# Designing a nanobody against Cmr5

The target is the CRISPR type III-B/RAMP module-associated protein Cmr5 from Thermodesulfobacteriota: MPNLEQERAAYAWGCVQERDICTTDYVKLSKSAPALVMGNGLMQTLAFFKSKNKDHHNNLNLHIMNWLAQRFLGRQTTDFHQIMNFLHGKDSSVYRLATEETMELLRWIRQFAAAVNDSGE

The starting nanobody, numbered sequentially along its chain: QVQLVEYGGGSVQAGGYLRLSCVASGSSLNWISMGWYRQAPGKERELVASISFAGRIKYADSVKGRFTISRDNAKNTVYLQMNSLKPEDTAVYYCAARSIYDLGTLYWGQGTQVTVSS

Predicted complex (target, then binder):
């Protein structure tokens, strides 16, 4: 059974391997997303991506939300309202853990997206 | 290590409706992509619709607006609602799945026949 770091890396790798996902825009967004999360907060970053409604924003949002849902809710969902309600309704320690999980996931996504985009071109 | 069983195939008249389901069982069912392919006699197997492990949905152009894929993760089941069926939709429909833990392996169901008569 893979440990959490291995599972996170496998999930991130799967995310970037889909042909329509790892565009130049997705790579650029994945590079900037950690700073957005740290500077503006997790909930505001997810809401920002949702409001932009471009393919790469929606795809990265789906990747983050689905991971957090499995990690914290025990089920996979890409329902934006369910994820936002979860994050809004939790105490600061749970919110901080969700933020840390997102940052760790984004570290893998950023690295893998850059590698796949260079190789897939 | 993933087994897929399709349900819901059959014969209908053009303009009719069918709903297929595919139940996944086995190990490593976290983070699986699931989808539907079809193969008409003498033709290559083609993607109809898929839901990735991350929830992203894709459709073949030939079925957009008529077919809807959905998934119930609690039951490890994927559905294909087929509306406004045409004789050209006649094929064996196969469920397929891939786990992120074994990206090199695509699992297949046994297939279910869909026949649309004019």
């Amino acid at each position: 059974m893979p440990n959490l770091e291995q599972e996170r890396a496998a999930y991130a790798w799967g995310c970037v391997q889909e042909r329509d996902i790892c565009t130049t825009d997705y790579v650029k967004l994945s590079k900037s997303a950690p700073a957005l999360v740290m500077g503006n907060g997790l909930m505001q970053t997810l809401a920002f991506f949702k409001s932009k409604n471009k393919d790469h924003h929606n795809n990265l949002n789906l990747h983050i939300m689905n991971w957090l849902a499995q990690r914290f809710l025990g089920r996979q969902t890409t329902d934006f309202h369910q994820i936002m309600n979860f994050l809004h309704g939790k105490d600061s320690s749970v919110y901080r853990l969700a933020t840390e999980e997102t940052m760790e996931l984004l570290r893998w996504i950023r690295q893998f997206a850059a590698a796949v985009n260079d190789s897939g071109e | 290590q993933v087994q897929l069983v399709e349900y819901g195939g059959g014969s209908v008249q053009a303009g009719g409706y069918l709903r297929l389901s595919c139940v996944a069982s086995g190990s490593s069912l976290n983070w699986i992509s699931m989808g539907w392919y079809r193969q008409a006699p003498g033709k290559e197997r083609e993607l109809v619709a898929s839901i990735s492990f991350a929830g992203r949905i894709k459709y073949a152009d030939s079925v957009k607006g008529r077919f809807t894929i959905s998934r119930d993760n609690a039951k490890n089941t994927v559905y294909l609602q087929m509306n406004s069926l045409k004789p050209e939709d006649t094929a064996v429909y196969y469920c397929a799945a891939r786990s992120i833990y074994d990206l090199g392996t695509l699992y297949w169901g046994q297939g279910t026949q869909v026949t649309v008569s004019s």

All structures here are computed, so every effect on binding is a prediction rather than a measurement.

1. With tyrosine in place of Ser52 in the nanobody's CDR2, the mutant scores level with the starting design, our first reference. Serine only grazes the target's Glu18, while the ring rests against it. The added contact brings no clear gain, and Ser52 stays.

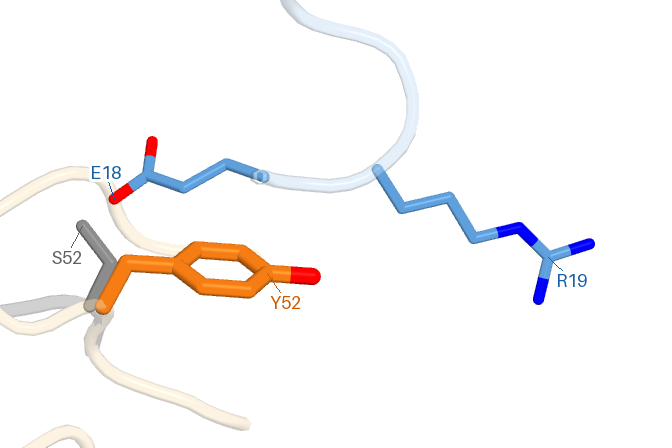
Tyrosine in place of Ser52 near Glu18 and Arg19, with the old side chain gray, the new one orange and target residues blue. In every panel, a dashed line is a polar contact in that particular model; the text follows the consensus of the predictions, so the two can differ.

2. Tyrosine in place of Ile100, in CDR3, makes a poorer predicted binder. Isoleucine lies against Ala10 and Tyr11 on a target helix, whereas the mutant has no reliable placement. The ring may be too bulky for this spot.

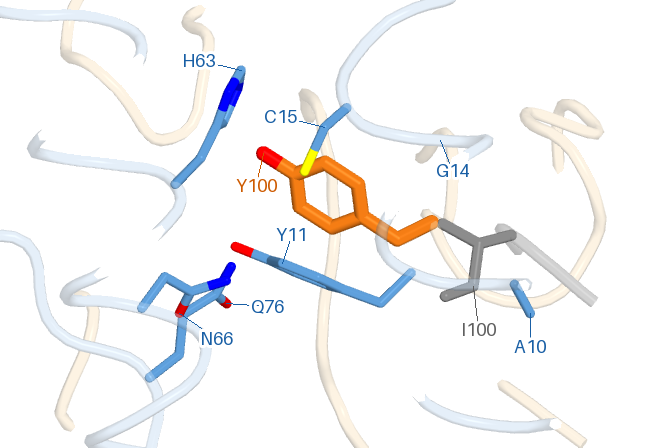
Tyrosine in place of Ile100, with the target's Ala10, Tyr11 and Gly14.

3. Alanine in place of Ser52 leaves the modelled interaction about unchanged. The methyl group meets the target's Glu18, but the nanobody's Lys58 now sits near the target's Arg19, pairing two positive charges. The reference is kept.

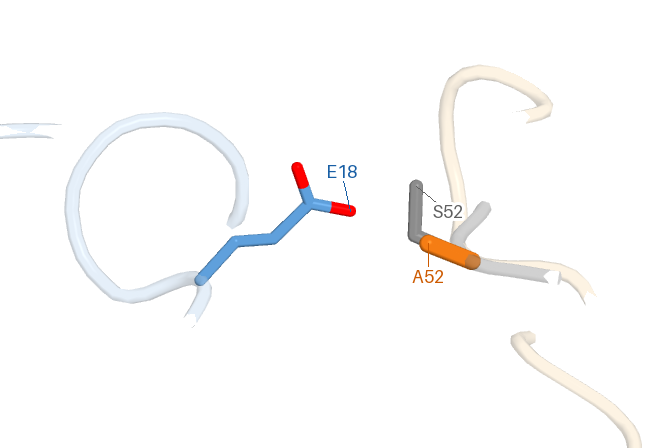
Alanine in place of Ser52, beside the target's Glu18.

4. Tyrosine in place of Lys58, in CDR2, is favored by the calculation. Lysine brushes the target's Asp20, and tyrosine brushes Arg19 instead. Such light contacts explain little, though removing a positive charge near Arg19 may help. This mutant becomes the reference.

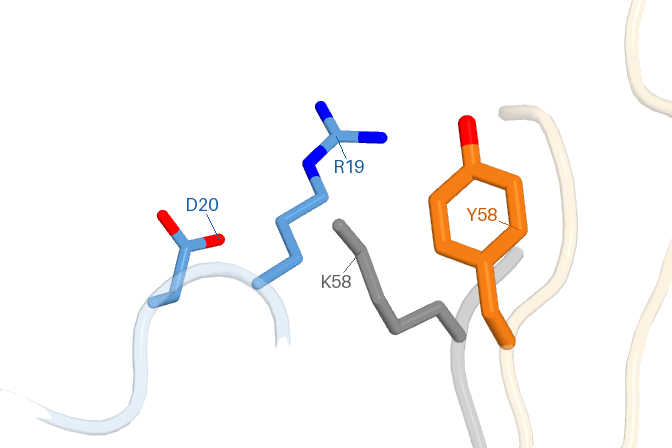
Tyrosine in place of Lys58, near the target's Arg19 and Asp20.

5. Phenylalanine in place of Trp31 (CDR1), together with leucine in place of Ile100, scores far below the reference. Tryptophan hydrogen-bonds to the target's Glu7 and spreads over Tyr11, Asn66, Trp67, Gln70 and Gln76. Phenylalanine is smaller and cannot donate that bond, while leucine changes the shape presented to the target's Ala10 and Tyr11. Either could explain why no dependable complex emerges.

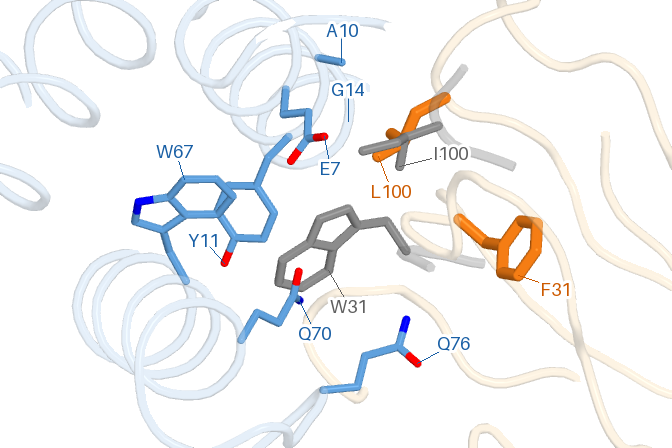
Phenylalanine in place of Trp31 and leucine in place of Ile100, with the target's Glu7, Ala10, Tyr11 and Trp67.

6. With asparagine in place of Ala54 (CDR2) and isoleucine in place of Tyr101 (CDR3), the modelled interaction gets much weaker. Ala54 is loosely surrounded by the target's Tyr11, Glu18, Leu62, His63, Asn66 and Thr78, while Tyr101 covers Pro2 and Ala10. The mutant's position is uncertain, and crowding at 54, loss of the ring at 101, or both could be responsible.

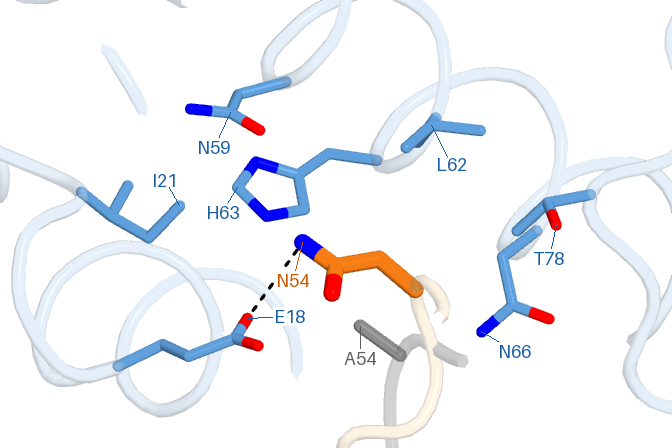
Asparagine in place of Ala54, among the target's Leu62, His63 and Asn66.

7. Lysine in place of Arg56, in CDR2, makes little difference to the calculation. Arginine touches the target's Glu18, Ile21 and Leu62 and hydrogen-bonds to the Arg19 backbone. Lysine keeps Ile21 and bonds to Asn59 instead, so either long, positive side chain seems to fit. Arg56 remains.

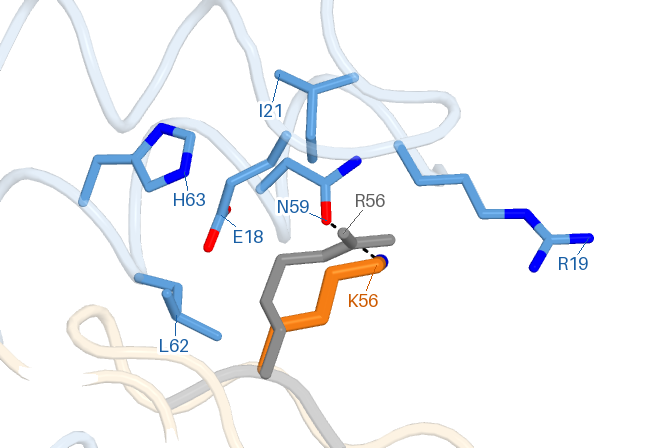
Lysine in place of Arg56, with the target's Glu18, Arg19, Ile21 and Asn59.

8. Histidine in place of Asn30 (CDR1) plus valine in place of Phe53 (CDR2) gives a far poorer predicted binder. Asn30 hydrogen-bonds to the target's Glu7 and Gln76. Phe53 lies across Tyr11, Gly14, Cys15 and Glu18, a surface valine may be too short to cover. The mutant has no convincing pose, and the two effects cannot be separated.

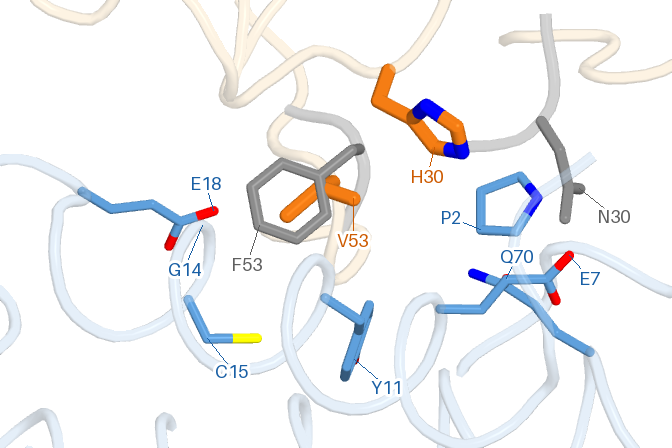
Histidine in place of Asn30 and valine in place of Phe53, with the target's Glu7, Tyr11, Gly14 and Cys15.

9. Proline in place of Ala54 is strongly disfavored by the calculation, which cannot settle on a complex. Alanine's contacts are light, but the target surrounds it. Proline adds bulk, removes a backbone NH and restricts the loop's shape, any of which could spoil the fit.

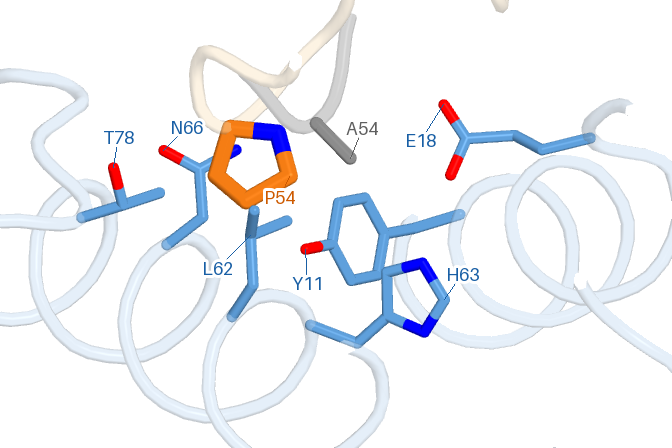
Proline in place of Ala54, laid onto the reference pose near the target's Tyr11, His63 and Asn66.

10. Tyrosine in place of Ser52, combined with histidine in place of Phe53, scores far above the reference. Position 52 trades a hydrogen bond with the target's Glu18 for ring contact there and a bond to the Arg19 backbone. His53 still covers the target's Tyr11, Gly14 and Cys15 and adds a bond to the Tyr11 backbone, though the Glu18 contact and a backbone bond to Asn66 go. The nanobody's Arg56 leaves the target's Leu62 and forms a salt bridge with Glu18. Tyr52 was neutral in mutant 1, so it may need its new neighbors, but histidine is never tested alone. Both mutations enter the reference.

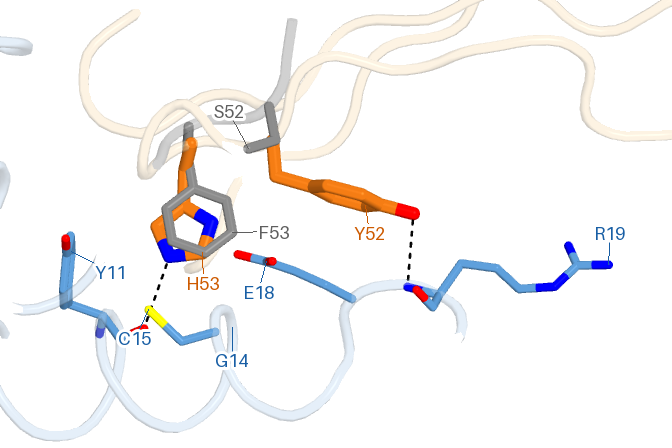
Tyrosine in place of Ser52 and histidine in place of Phe53, with the target's Tyr11, Gly14, Glu18 and Arg19.

11. The modelled interaction gets far weaker with leucine in place of Trp31 and phenylalanine in place of His53. Leucine cannot reproduce tryptophan's broad face or its bond to the target's Glu7, and phenylalanine cannot make histidine's bond to the Tyr11 backbone. No trustworthy pose remains. Earlier references accommodate Phe53, which casts suspicion on the loss of Trp31 without proving it.

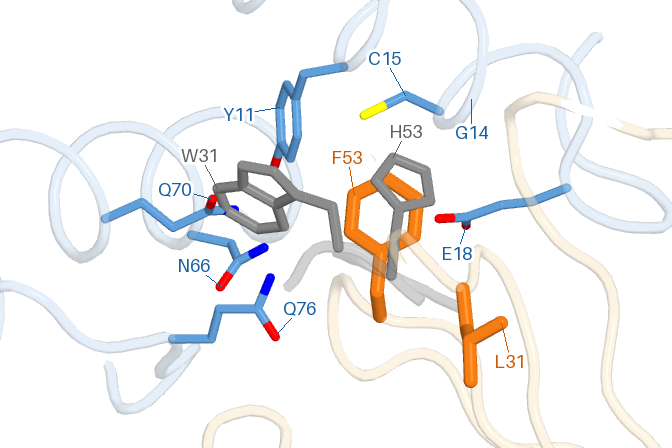
Leucine in place of Trp31 and phenylalanine in place of His53, with the target's Tyr11, Gly14 and Gln70.

12. Arginine in place of Gly55, in CDR2, scores far below the reference, with no credible placement. Glycine just skims the target's Leu62 and Asn66. There may be no room for a long side chain against that helix, or the loop may need glycine's backbone freedom.

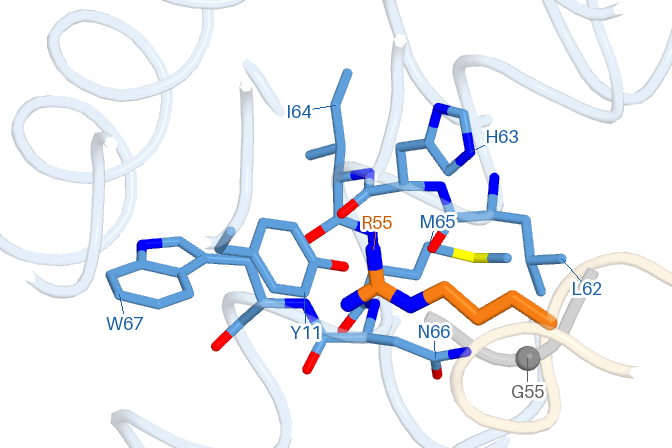
Arginine in place of Gly55, laid onto the reference pose beside the target's Leu62 and Asn66.

13. Glycine in place of Leu29 (CDR1), along with glutamine in place of Tyr52, is heavily disfavored by the calculation, and the pose becomes unreliable. Leu29 hardly reaches the target's Gln76, though glycine could loosen CDR1. The other mutation removes the ring that rests on the target's Glu18 and bonds to the Arg19 backbone. This pair alone cannot say which matters.

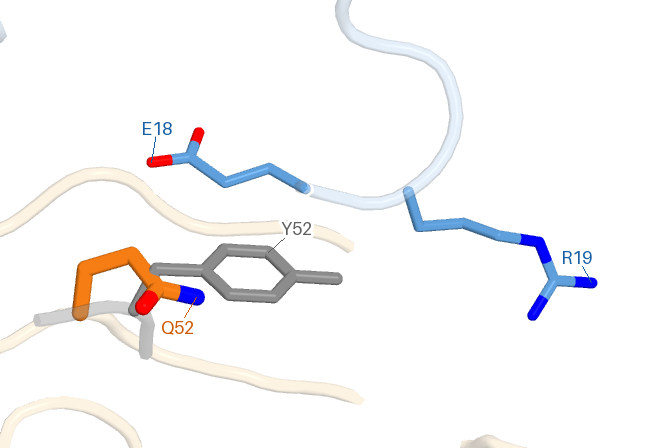
Glutamine in place of Tyr52, laid onto the reference pose near the target's Glu18 and Arg19.

14. Glutamine in place of Tyr52, by itself, also makes a much poorer predicted binder with no dependable pose. It is therefore enough to account for mutant 13. Serine and alanine were tolerated in an earlier background, so a ring is not always required, but in this reference flexible glutamine apparently cannot match tyrosine's fit against the target's Glu18 and Arg19.

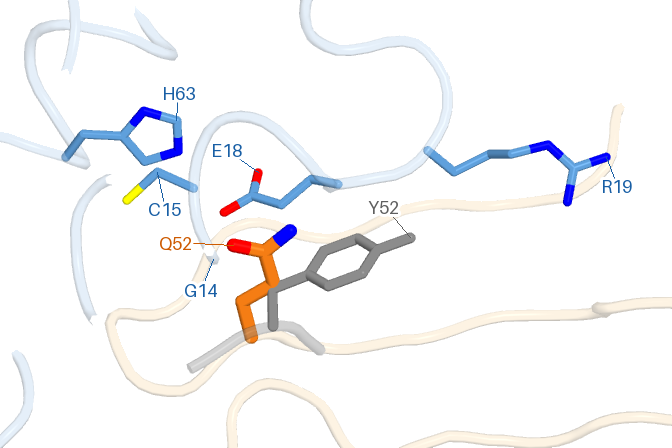
Glutamine in place of Tyr52 as a single mutation, laid onto the reference pose by the target's Glu18 and Arg19.

15. With valine in place of Ile100 and phenylalanine in place of Tyr101, the modelled interaction gets stronger. Valine keeps the target's Ala10 and exchanges Tyr11 for Gly14. Phenylalanine retains tyrosine's contacts with Pro2, Glu7 and Ala10, suggesting the hydroxyl is dispensable. Elsewhere, the nanobody's Trp31 loses its bond to Glu7 and yields the Gln70 contact to Asn30, while Ala54 swaps a backbone bond to the target's Asn66 for packing. Slightly smaller side chains may let CDR3 sit better, though neither earns the credit alone. Both are carried forward.

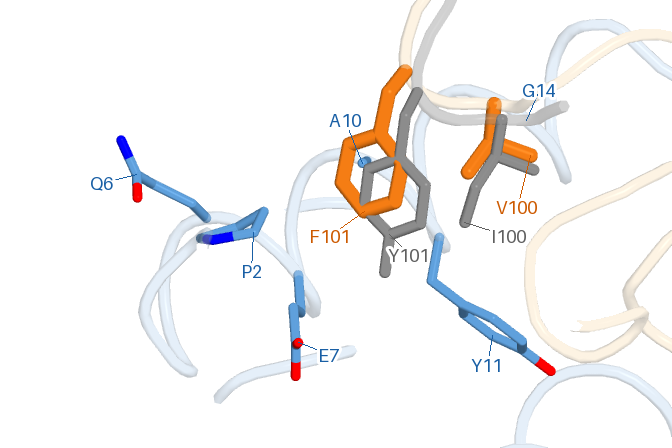
Valine in place of Ile100 and phenylalanine in place of Tyr101, with the target's Pro2, Glu7, Ala10 and Gly14.

16. Methionine in place of His53, paired with glutamate in place of Tyr58, scores below the reference. Methionine still touches the target's Tyr11 and Gly14 but loses Cys15 and the bond to the Tyr11 backbone. Glu58 forms a salt bridge with the target's Arg19, yet sits near the like-charged Asp20. The nanobody's Phe101 and Leu103 also lose contact with Glu7 and Gln17, respectively. The salt bridge apparently cannot offset these costs, and the reference stands.

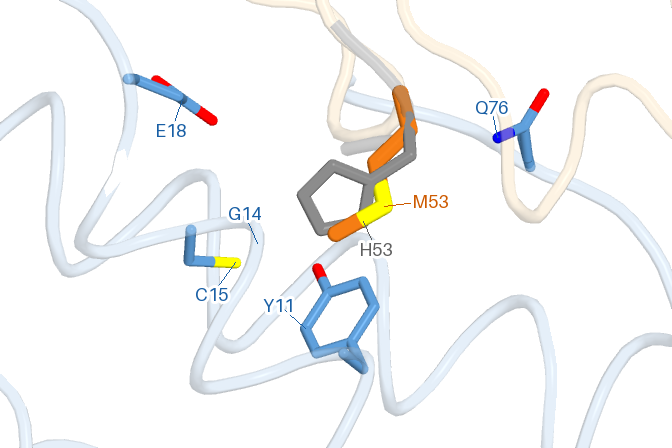
Methionine in place of His53, with the target's Tyr11, Gly14 and Cys15.

The best design is mutant 15, carrying Tyr52, His53, Tyr58, Val100 and Phe101. It is a far better predicted binder than the start, with a confidently modelled interface: QVQLVEYGGGSVQAGGYLRLSCVASGSSLNWISMGWYRQAPGKERELVASIYHAGRIYYADSVKGRFTISRDNAKNTVYLQMNSLKPEDTAVYYCAARSVFDLGTLYWGQGTQVTVSS

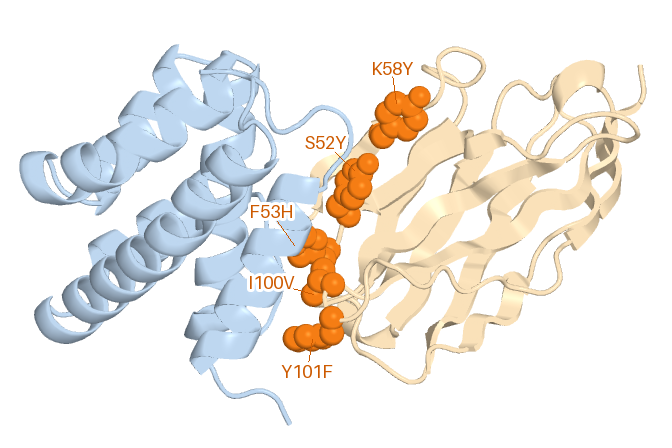
The final complex, with the target pale blue, the nanobody pale orange and the side chains that differ from the start as orange spheres.

So what does Cmr5 want? Along its helix from Glu7 to Gln17, the predictions favor close-fitting rings and compact hydrophobic groups. The nanobody's Val100 and Phe101 cover Ala10, Leu103 meets Trp13 and Gln17, and His53 lies over Gly14 while bonding to the Tyr11 backbone. The nanobody's Trp31, against the target's Glu7 and Trp67, looks worth keeping, although it is only ever changed alongside another residue.

At the target's Glu18 to Ile21 loop, the predictions favor tyrosine at nanobody position 52, a long positive side chain at 56 and an uncharged ring at 58. Framework residues Arg71 and Asn73 add hydrogen bonds to the target's Gln76, though neither is varied.

The calculations favor keeping Ala54 and Gly55 small, and they disfavor proline at 54, arginine at 55, glutamine at 52 and tyrosine at 100. Charge at 58 also deserves caution, since the target's Arg19 and Asp20 offer a repelling neighbor for either sign.